Tuning a nanobody against a helix-turn-helix protein

The target is a helix-turn-helix protein from Dermacoccaceae, possibly one domain of a longer chain. The site spans several helices and nearby loops, mixing hydrophobic and charged side chains. Nothing here is measured: every structure and every effect on binding is a prediction.

Target sequence: MKTSKAAAPSESAVARLIGESRLMVLVAAQQPRTTSELADACFMSAPSASRHAAVLREAGLISSTRCGQTVVHAMTQLGALLLCGMNGC

Starting nanobody: QVQLQESGGGLVQAGGSLRLSCAVSGSVRKIMVLDWYRQAPGKQRELVASLGTGGNTYYADSVKGRFTITRDNAKNTVYLQMNSLKPEDTAVYYCHALVILPGPELRFGSYWGQGTQVTVSS

Predicted complex (target, then binder):
């Protein structure tokens, strides 16, 4: 069970801070996903997802790892903290 | 409250077919991703098939051409049609959904089903 107050306002505030599209990419990366999978999950083109992922990676909110010819993105602990302010969200 | 319920697993001979179903209950604003994962004993859970909001599909190489993911929006149900089954497909199969929750705020949910066993005998 999540504590109710912090989680709901935190997501809305993060959306205002970084934009809804970039927040969707961050959320989709909670499970490891390729750039194409992020794009599909977030209602955007692959180039747009790639640009959002690059910014999130540079900010330390996701990590990106090459697996053959694809890049797999996964949310870092810092990204998780941004989303819910506490571990175990 | 969102819940996912898998069904359709069982025992089947190699070369056979099964169709898994995953019913999504509860209120959502929009479904971002519907996935099927599987986990064989002693192995890590792996993505088998994914269906994005635009209808695009992705399949693991090991199942391409044999498995098909589809969705019935009227019933909020996702299916995995599994054809030409092999013993290597034996695993517990899990449905997963990433959703946007109802309300004016952008809020997300990530939900897993309890899993359904698929066993393919030689």
């Amino acid at each position: 069970m999540k504590t109710s107050k912090a989680a709901a306002p935190s997501e809305s505030a993060v959306a205002r801070l970084i934009g809804e599209s970039r927040l969707m990419v961050l959320v989709a990366a909670q499970q490891p996903r390729t750039t194409s999978e992020l794009a599909d999950a977030c209602f955007m083109s692959a180039p747009s997802a790639s640009r959002h992922a690059a910014v999130l990676r540079e900010a330390g909110l996701i990590s990106s790892t090459r697996c053959g010819q694809t890049v797999v993105h996964a949310m870092t602990q810092l990204g998780a903290l941004l989303l819910c302010g506490m571990n175990g969200c | 409250q969102v819940q996912l319920q898998e069904s359709g697993g069982g025992l089947v001979q190699a070369g056979g077919s099964l169709r898994l179903s995953c019913a999504v209950s509860g209120s959502v604003r929009k479904i971002m991703v519907l996935d099927w994962y599987r986990q064989a004993p002693g192995k890590q859970r792996e993505l088998v098939a994914s269906l994005g909001t635009g209808g695009n599909t992705y399949y693991a190489d090991s199942v391409k051409g044999r498995f098909t993911i589809t969705r019935d929006n009227a019933k909020n149900t996702v299916y995995l049609q599994m054809n030409s089954l092999k013993p290597e497909d034996t695993a517990v199969y899990y449905c997963h959904a990433l959703v946007i929750l109802p309300g004016p705020e952008l809020r997300f949910g990530s939900y897993w089903g309890q899993g359904t066993q698929v066993t393919v005998s030689s």

Residues are numbered sequentially along each chain, with no antibody numbering scheme. At the start, the binder's CDR1 loop reaches the target's Met24, Arg33 and Phe43, and CDR2 meets Glu37, Asp40 and Phe43. CDR3 lies mainly along Glu20, Leu23, Met24 and Val27. Each trial mutates the current lead, which at first is this starting design.

The first trial puts F108M in the binder, likely making it a poorer binder than the current lead. Phe108, in CDR3, rests on the target's Leu23, Met24 and Val27 and makes a backbone hydrogen bond to Glu11. With methionine, the model finds no reliable binding position, so being hydrophobic is apparently not enough here.

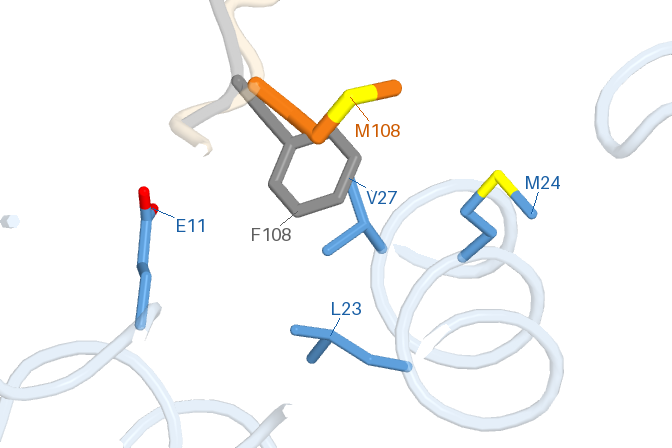
F108M overlaid on the earlier pose near the target's Glu11, Leu23, Met24 and Val27, with the old side chain gray, the new one orange and target residues blue. Each close-up shows one of several predicted models, with close polar atoms joined by dashes; the text follows the consensus of the predictions, so the two can differ.

When it comes to D35Q/L106V, predicted binding gets worse. The binder's Asp35 forms a salt bridge with the target's Arg33, while Leu106 leans on Glu20. Glutamine removes the charge and valine shortens the reach. Either could matter, and the variant's placement is too uncertain to tell.

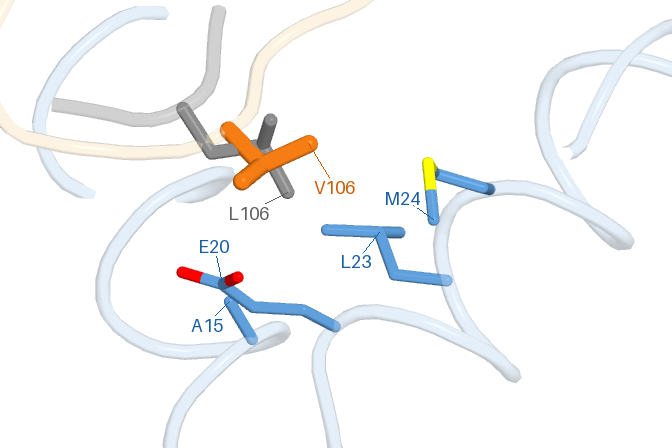
L106V overlaid on the earlier pose near the target's Ala15, Glu20, Leu23 and Met24.

D35Q/N56R is expected to lower affinity. Asn56, in CDR2, hydrogen-bonds to the target's Asp40. Arginine could in principle pair with that acid, but no convincing complex emerges. Both trials with D35Q give up the charge facing Arg33, though neither tests that alone.

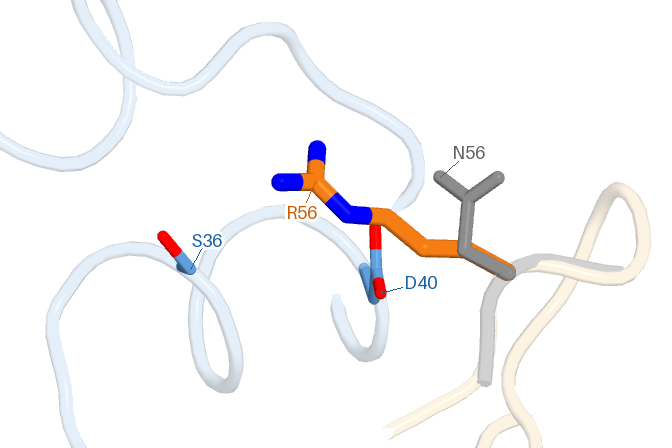
N56R overlaid on the earlier pose near the target's Ser36 and Asp40.

Bearing N56H, the binder is predicted to bind far more strongly. His56 packs against the target's Ser36 and Asp40, and its hydrogen bond to Asp40 involves the backbone. The binder's Gly55 gains a backbone hydrogen bond to Asp40 too, and Thr53 now touches Ala41. The ring seems to help seat the whole CDR2 turn, and this variant becomes the current lead.

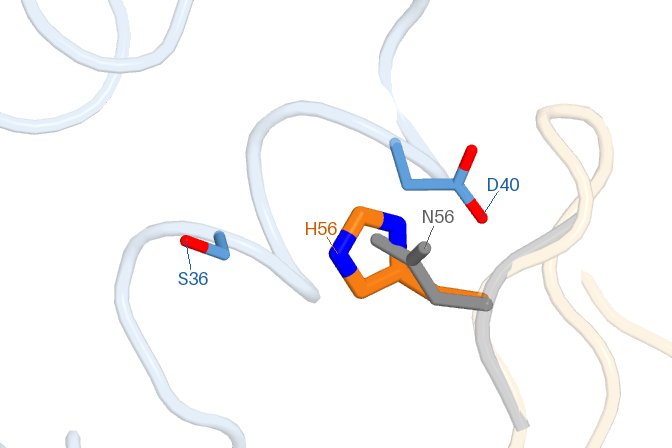
N56H near the target's Ser36 and Asp40, with the old binder overlaid on the new pose.

L98Y/L106Y likely gives a much poorer binder than the current lead. In CDR3, Leu98 touches the target's Val27, and Leu106 touches Glu20 and Leu23. The variant has no dependable pose, perhaps because tyrosines bring bulk and polar hydroxyls to a largely greasy surface.

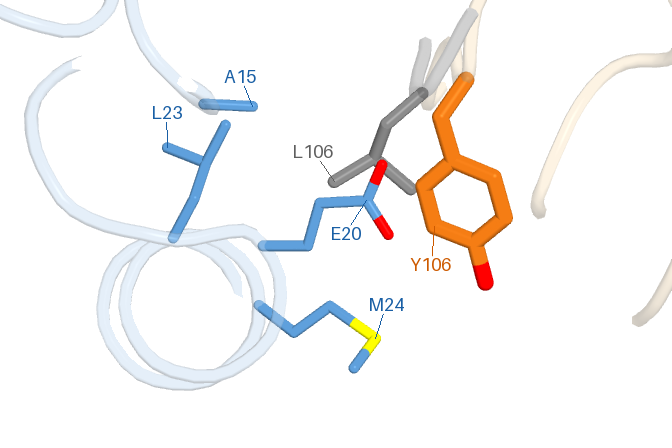
L106Y overlaid on the earlier pose near the target's Ala15, Glu20, Leu23 and Met24.

With F108I, modelled binding gets much worse. The ring that covers the target's Leu23, Met24 and Val27 gives way to a smaller, branched side chain, and the model cannot place the binder with confidence. With its present neighbors, isoleucine may leave too much of that patch uncovered.

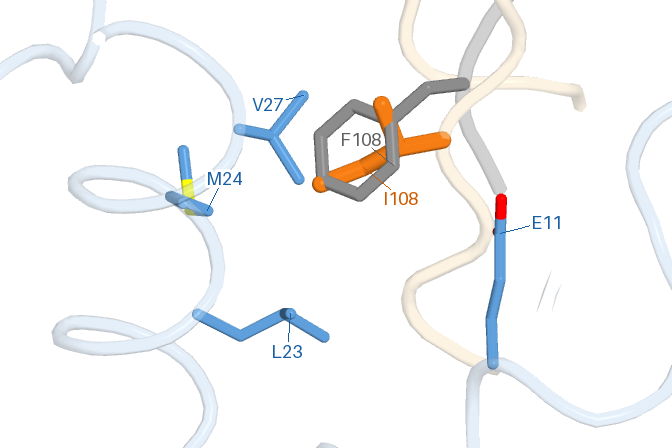
F108I near the target's Glu11, Leu23, Met24 and Val27.

V33Y/T53F/F108M is expected to lower affinity sharply. The binder's Val33 sits against the target's Arg33, and Thr53 against Ala41 and Phe43. Both become large aromatics while position 108 loses its ring. No trustworthy pose results, and the cost cannot be divided among the three mutations.

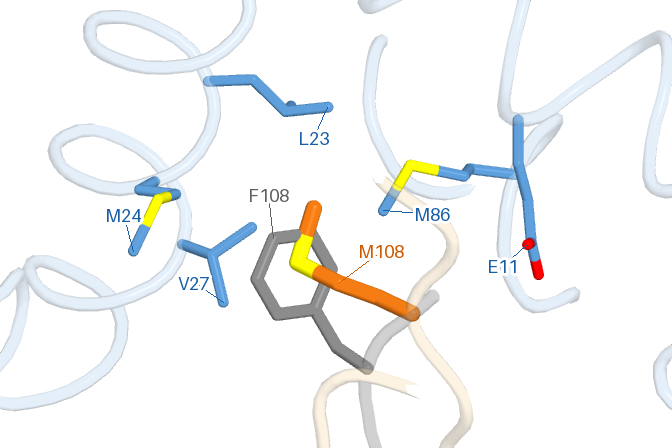
F108M near the target's Glu11, Leu23, Met24, Val27 and Met86.

Carrying T53W/G54Y/G55K, the binder is predicted to bind much less strongly. Beside Thr53, both CDR2 glycines make backbone hydrogen bonds to the target's Asp40. The variant finds no clear position. Glycine permits tight turns and a close approach, which three large side chains plausibly prevent.

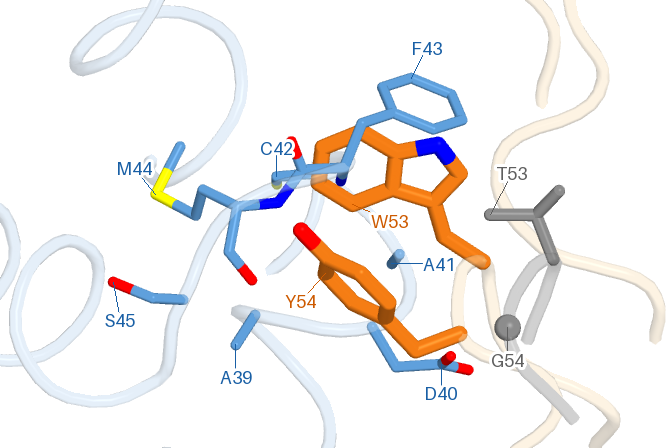
T53W and G54Y overlaid on the earlier pose along the target's Ala39 to Ser45.

G52L/T53S likely makes a better binder than the current lead. Gly52 only grazes the target's Asp40, whereas Leu52 packs on Glu37 and Asp40. Ser53 gives up threonine's contact with Ala41, keeps Phe43 and hydrogen-bonds to the Asp40 backbone. The binder's His56 adds a hydrogen bond to Asp40 but leaves Ser36, and Ile100 slips off Phe43. Filling one space while trimming next door may improve the fit. Both mutations carry forward.

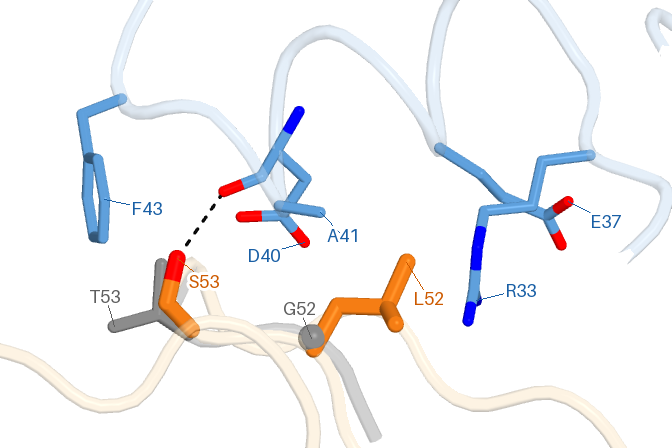
G52L and T53S near the target's Arg33, Glu37, Asp40, Ala41 and Phe43.

As for K30L/G54H/F108Y, predicted binding gets far worse. Leu30 touches the target's Phe43 just as lysine does. His54 loses glycine's backbone hydrogen bond to Asp40, and binder residues 55 and 56 lose theirs. Tyr108 hydrogen-bonds to the target's Asn87 and keeps Glu11 and Val27, but abandons Leu23 and Met24. One new polar contact seems a poor trade for loosening two regions.

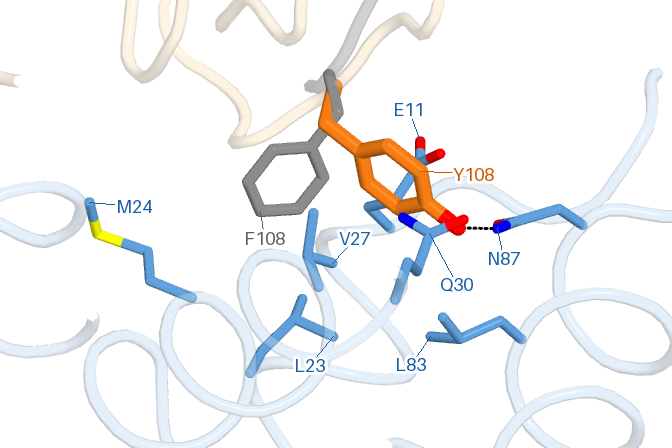
F108Y near the target's Glu11, Leu23, Met24, Val27 and Asn87.

L52F/L106F/F108I is expected to raise affinity. Phe52 adds the target's Arg33 and Ala41 to leucine's contacts with Glu37 and Asp40. Phe106 adds Ala15 and Met24 to Glu20 and Leu23. Ile108 holds Leu23, Met24 and Val27 while releasing Glu11. Around the target's Arg33, the binder's Val33 eases away, Ser50 gains a hydrogen bond and Asp35 recovers a salt bridge that had lapsed. Ile100 returns to Phe43.

All three mutations enter the current lead. F108I on its own was predicted to be very costly, so context matters. A ring at 106 may compensate for the one removed at 108, although Phe52 could also be responsible.

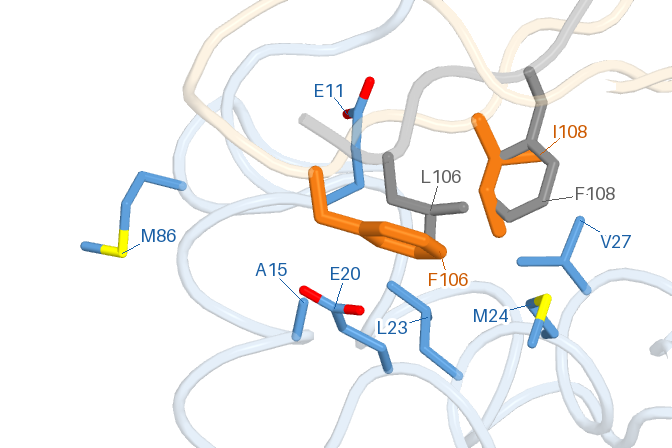
L106F and F108I near the target's Glu11, Ala15, Glu20, Leu23, Met24 and Val27.

Bearing E105N, the binder is predicted to bind about as strongly as before. Glu105, in CDR3, touches and hydrogen-bonds to the target's Ser12. Asparagine keeps only the touch, suggesting that the bond contributes little. The current lead retains Glu105.

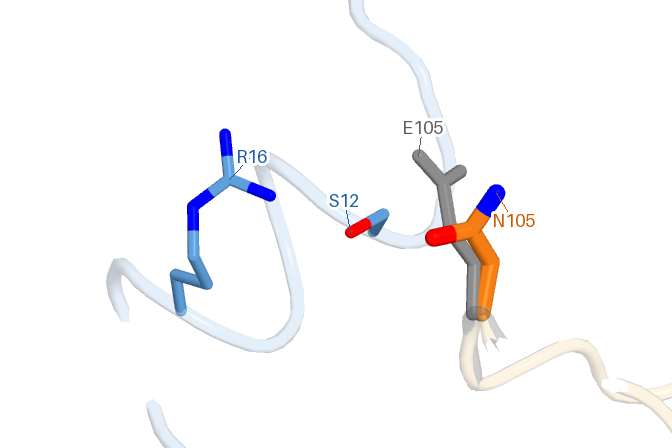
E105N near the target's Ser12 and Arg16.

V33Q/S53V likely yields a far poorer binder than the current lead. The binder's Val33 merely brushes the target's Arg33 and Ala41, while Ser53 touches Phe43 and bonds to the Asp40 backbone. Valine has no hydroxyl to offer, and glutamine needs more room than the valine it replaces. Without a credible pose, both remain possible explanations.

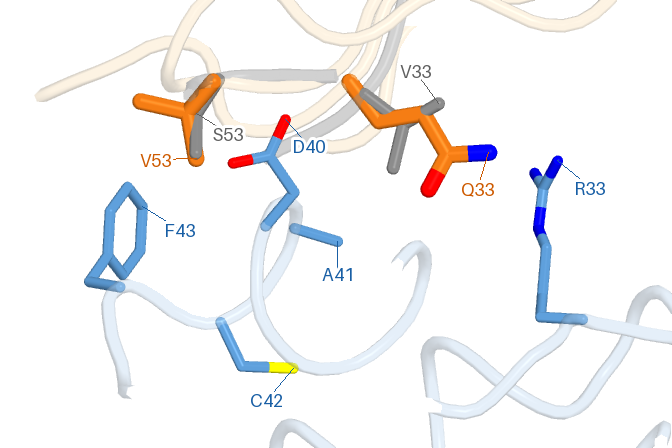
S53V and V33Q overlaid on the earlier pose near the target's Arg33, Asp40, Ala41 and Phe43.

When it comes to G54Y/R107H/G109Y, computed binding gets much worse. The binder shifts, Tyr54 loses glycine's backbone bond to the target's Asp40, and Ser50 loses its bond to Arg33. In CDR3, Arg107 grazes Ala7 and Glu11, and Gly109 grazes Ala7. Afterward His107 just brushes Pro9, and neither tyrosine makes lasting contact. Every replacement of Gly54 so far accompanies a large predicted loss, though always alongside other mutations.

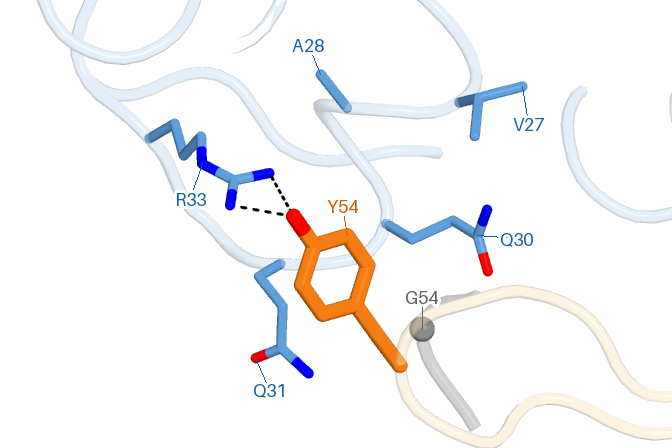
G54Y with the target's Val27, Ala28, Gln30, Gln31 and Arg33, the old binder overlaid on the new pose.

S50N/E105W is expected to cut affinity substantially. Asn50 loses serine's hydrogen bond to the target's Arg33 and only skims it and Glu37, although the binder's Val33 regains contact with Arg33. Trp105 packs on Pro9 and Ser12 but drops the Ser12 hydrogen bond. Since E105N sheds that bond harmlessly, suspicion falls on position 50 or on tryptophan's bulk.

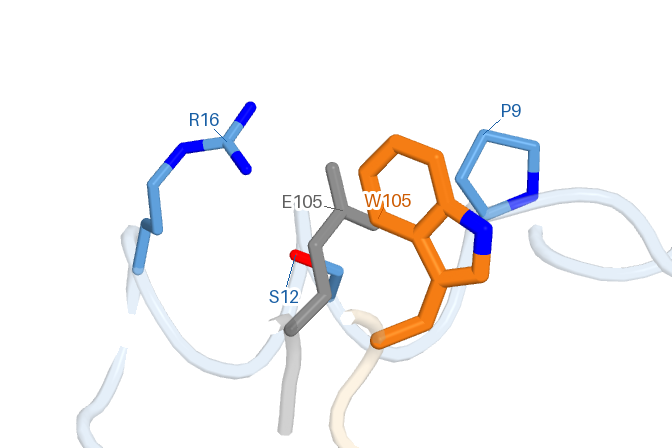
E105W near the target's Pro9, Ser12 and Arg16.

With F52Q/F106W/R107H, the binder is predicted to bind far less strongly. Phe52 and Phe106 each cover a broad patch of the target, while Arg107 hardly engages it. Glutamine gives up one ring's flat surface, and tryptophan may be too large for the other's place. The model settles on no pose that could separate these effects.

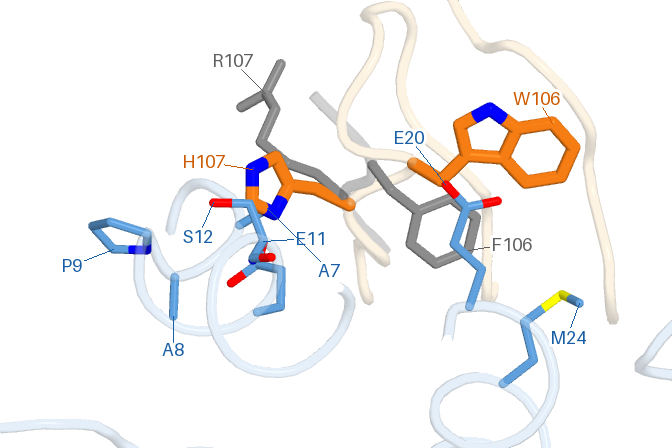
F106W and R107H overlaid on the earlier pose near the target's Ala7 to Pro9, Glu11, Ser12, Glu20 and Met24.

R107I leaves the binder likely on par with the current lead. Isoleucine packs on the target's Ala7, which arginine only brushes. The binder's Ser110 gains a backbone hydrogen bond with Lys5, and Tyr111 touches Ser4 and Lys5. These contacts bring no clear benefit, perhaps because the target's N-terminal tail is flexible, and the mutation is not kept.

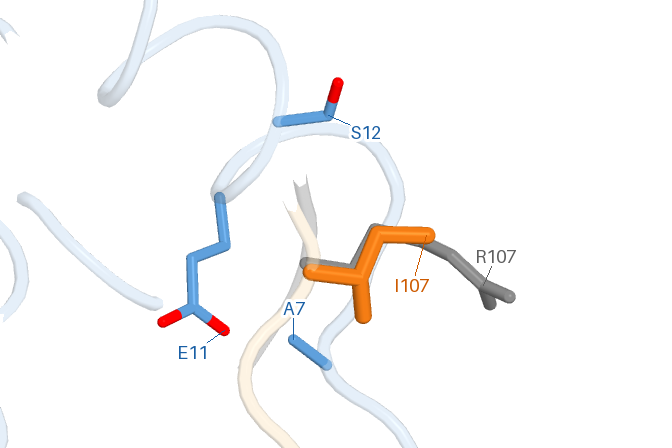
R107I near the target's Ala7, Glu11 and Ser12.

The best design overall carries G52F/T53S/N56H/L106F/F108I. It is predicted to bind far better than the starting nanobody, with a confidently modelled interface.

Final sequence: QVQLQESGGGLVQAGGSLRLSCAVSGSVRKIMVLDWYRQAPGKQRELVASLFSGGHTYYADSVKGRFTITRDNAKNTVYLQMNSLKPEDTAVYYCHALVILPGPEFRIGSYWGQGTQVTVSS

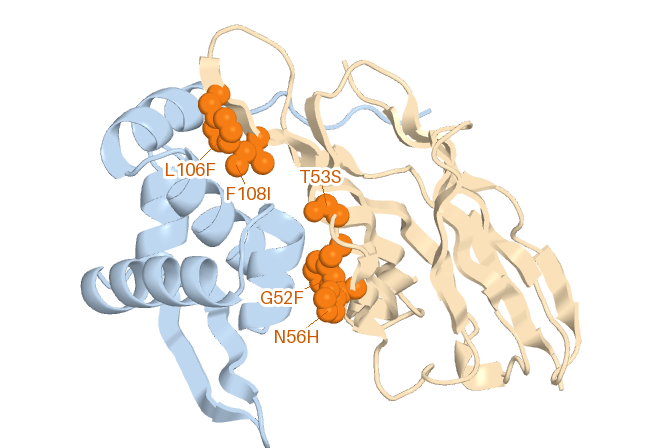
The final complex, with the target pale blue, the binder pale orange and side chains that differ from the start as orange spheres.

The predictions favor a binder that wraps CDR2 closely around the target's Asp40. That means phenylalanine at 52, a small hydroxyl side chain at 53, glycines at 54 and 55, and histidine at 56, the only gain traced to a single mutation. Next door, the target's Arg33 appears to want an acid at binder position 35 and serine at 50, while Phe43 is covered by Lys30, Met32, Ser53 and Ile100.

On the target's Leu23, Met24 and Val27, the predictions favor fitted hydrophobic side chains from CDR3: Leu98, Phe106 and Ile108, the last only in company with Phe106 and Phe52. Binder positions 105 and 107 allow some variation, with no predicted gain. The models argue against crowding positions 53 to 55, neutralizing Asp35, placing tyrosine on the hydrophobic patch, or removing the ring at 108 with nothing to compensate, though most of these warnings come from combined mutations.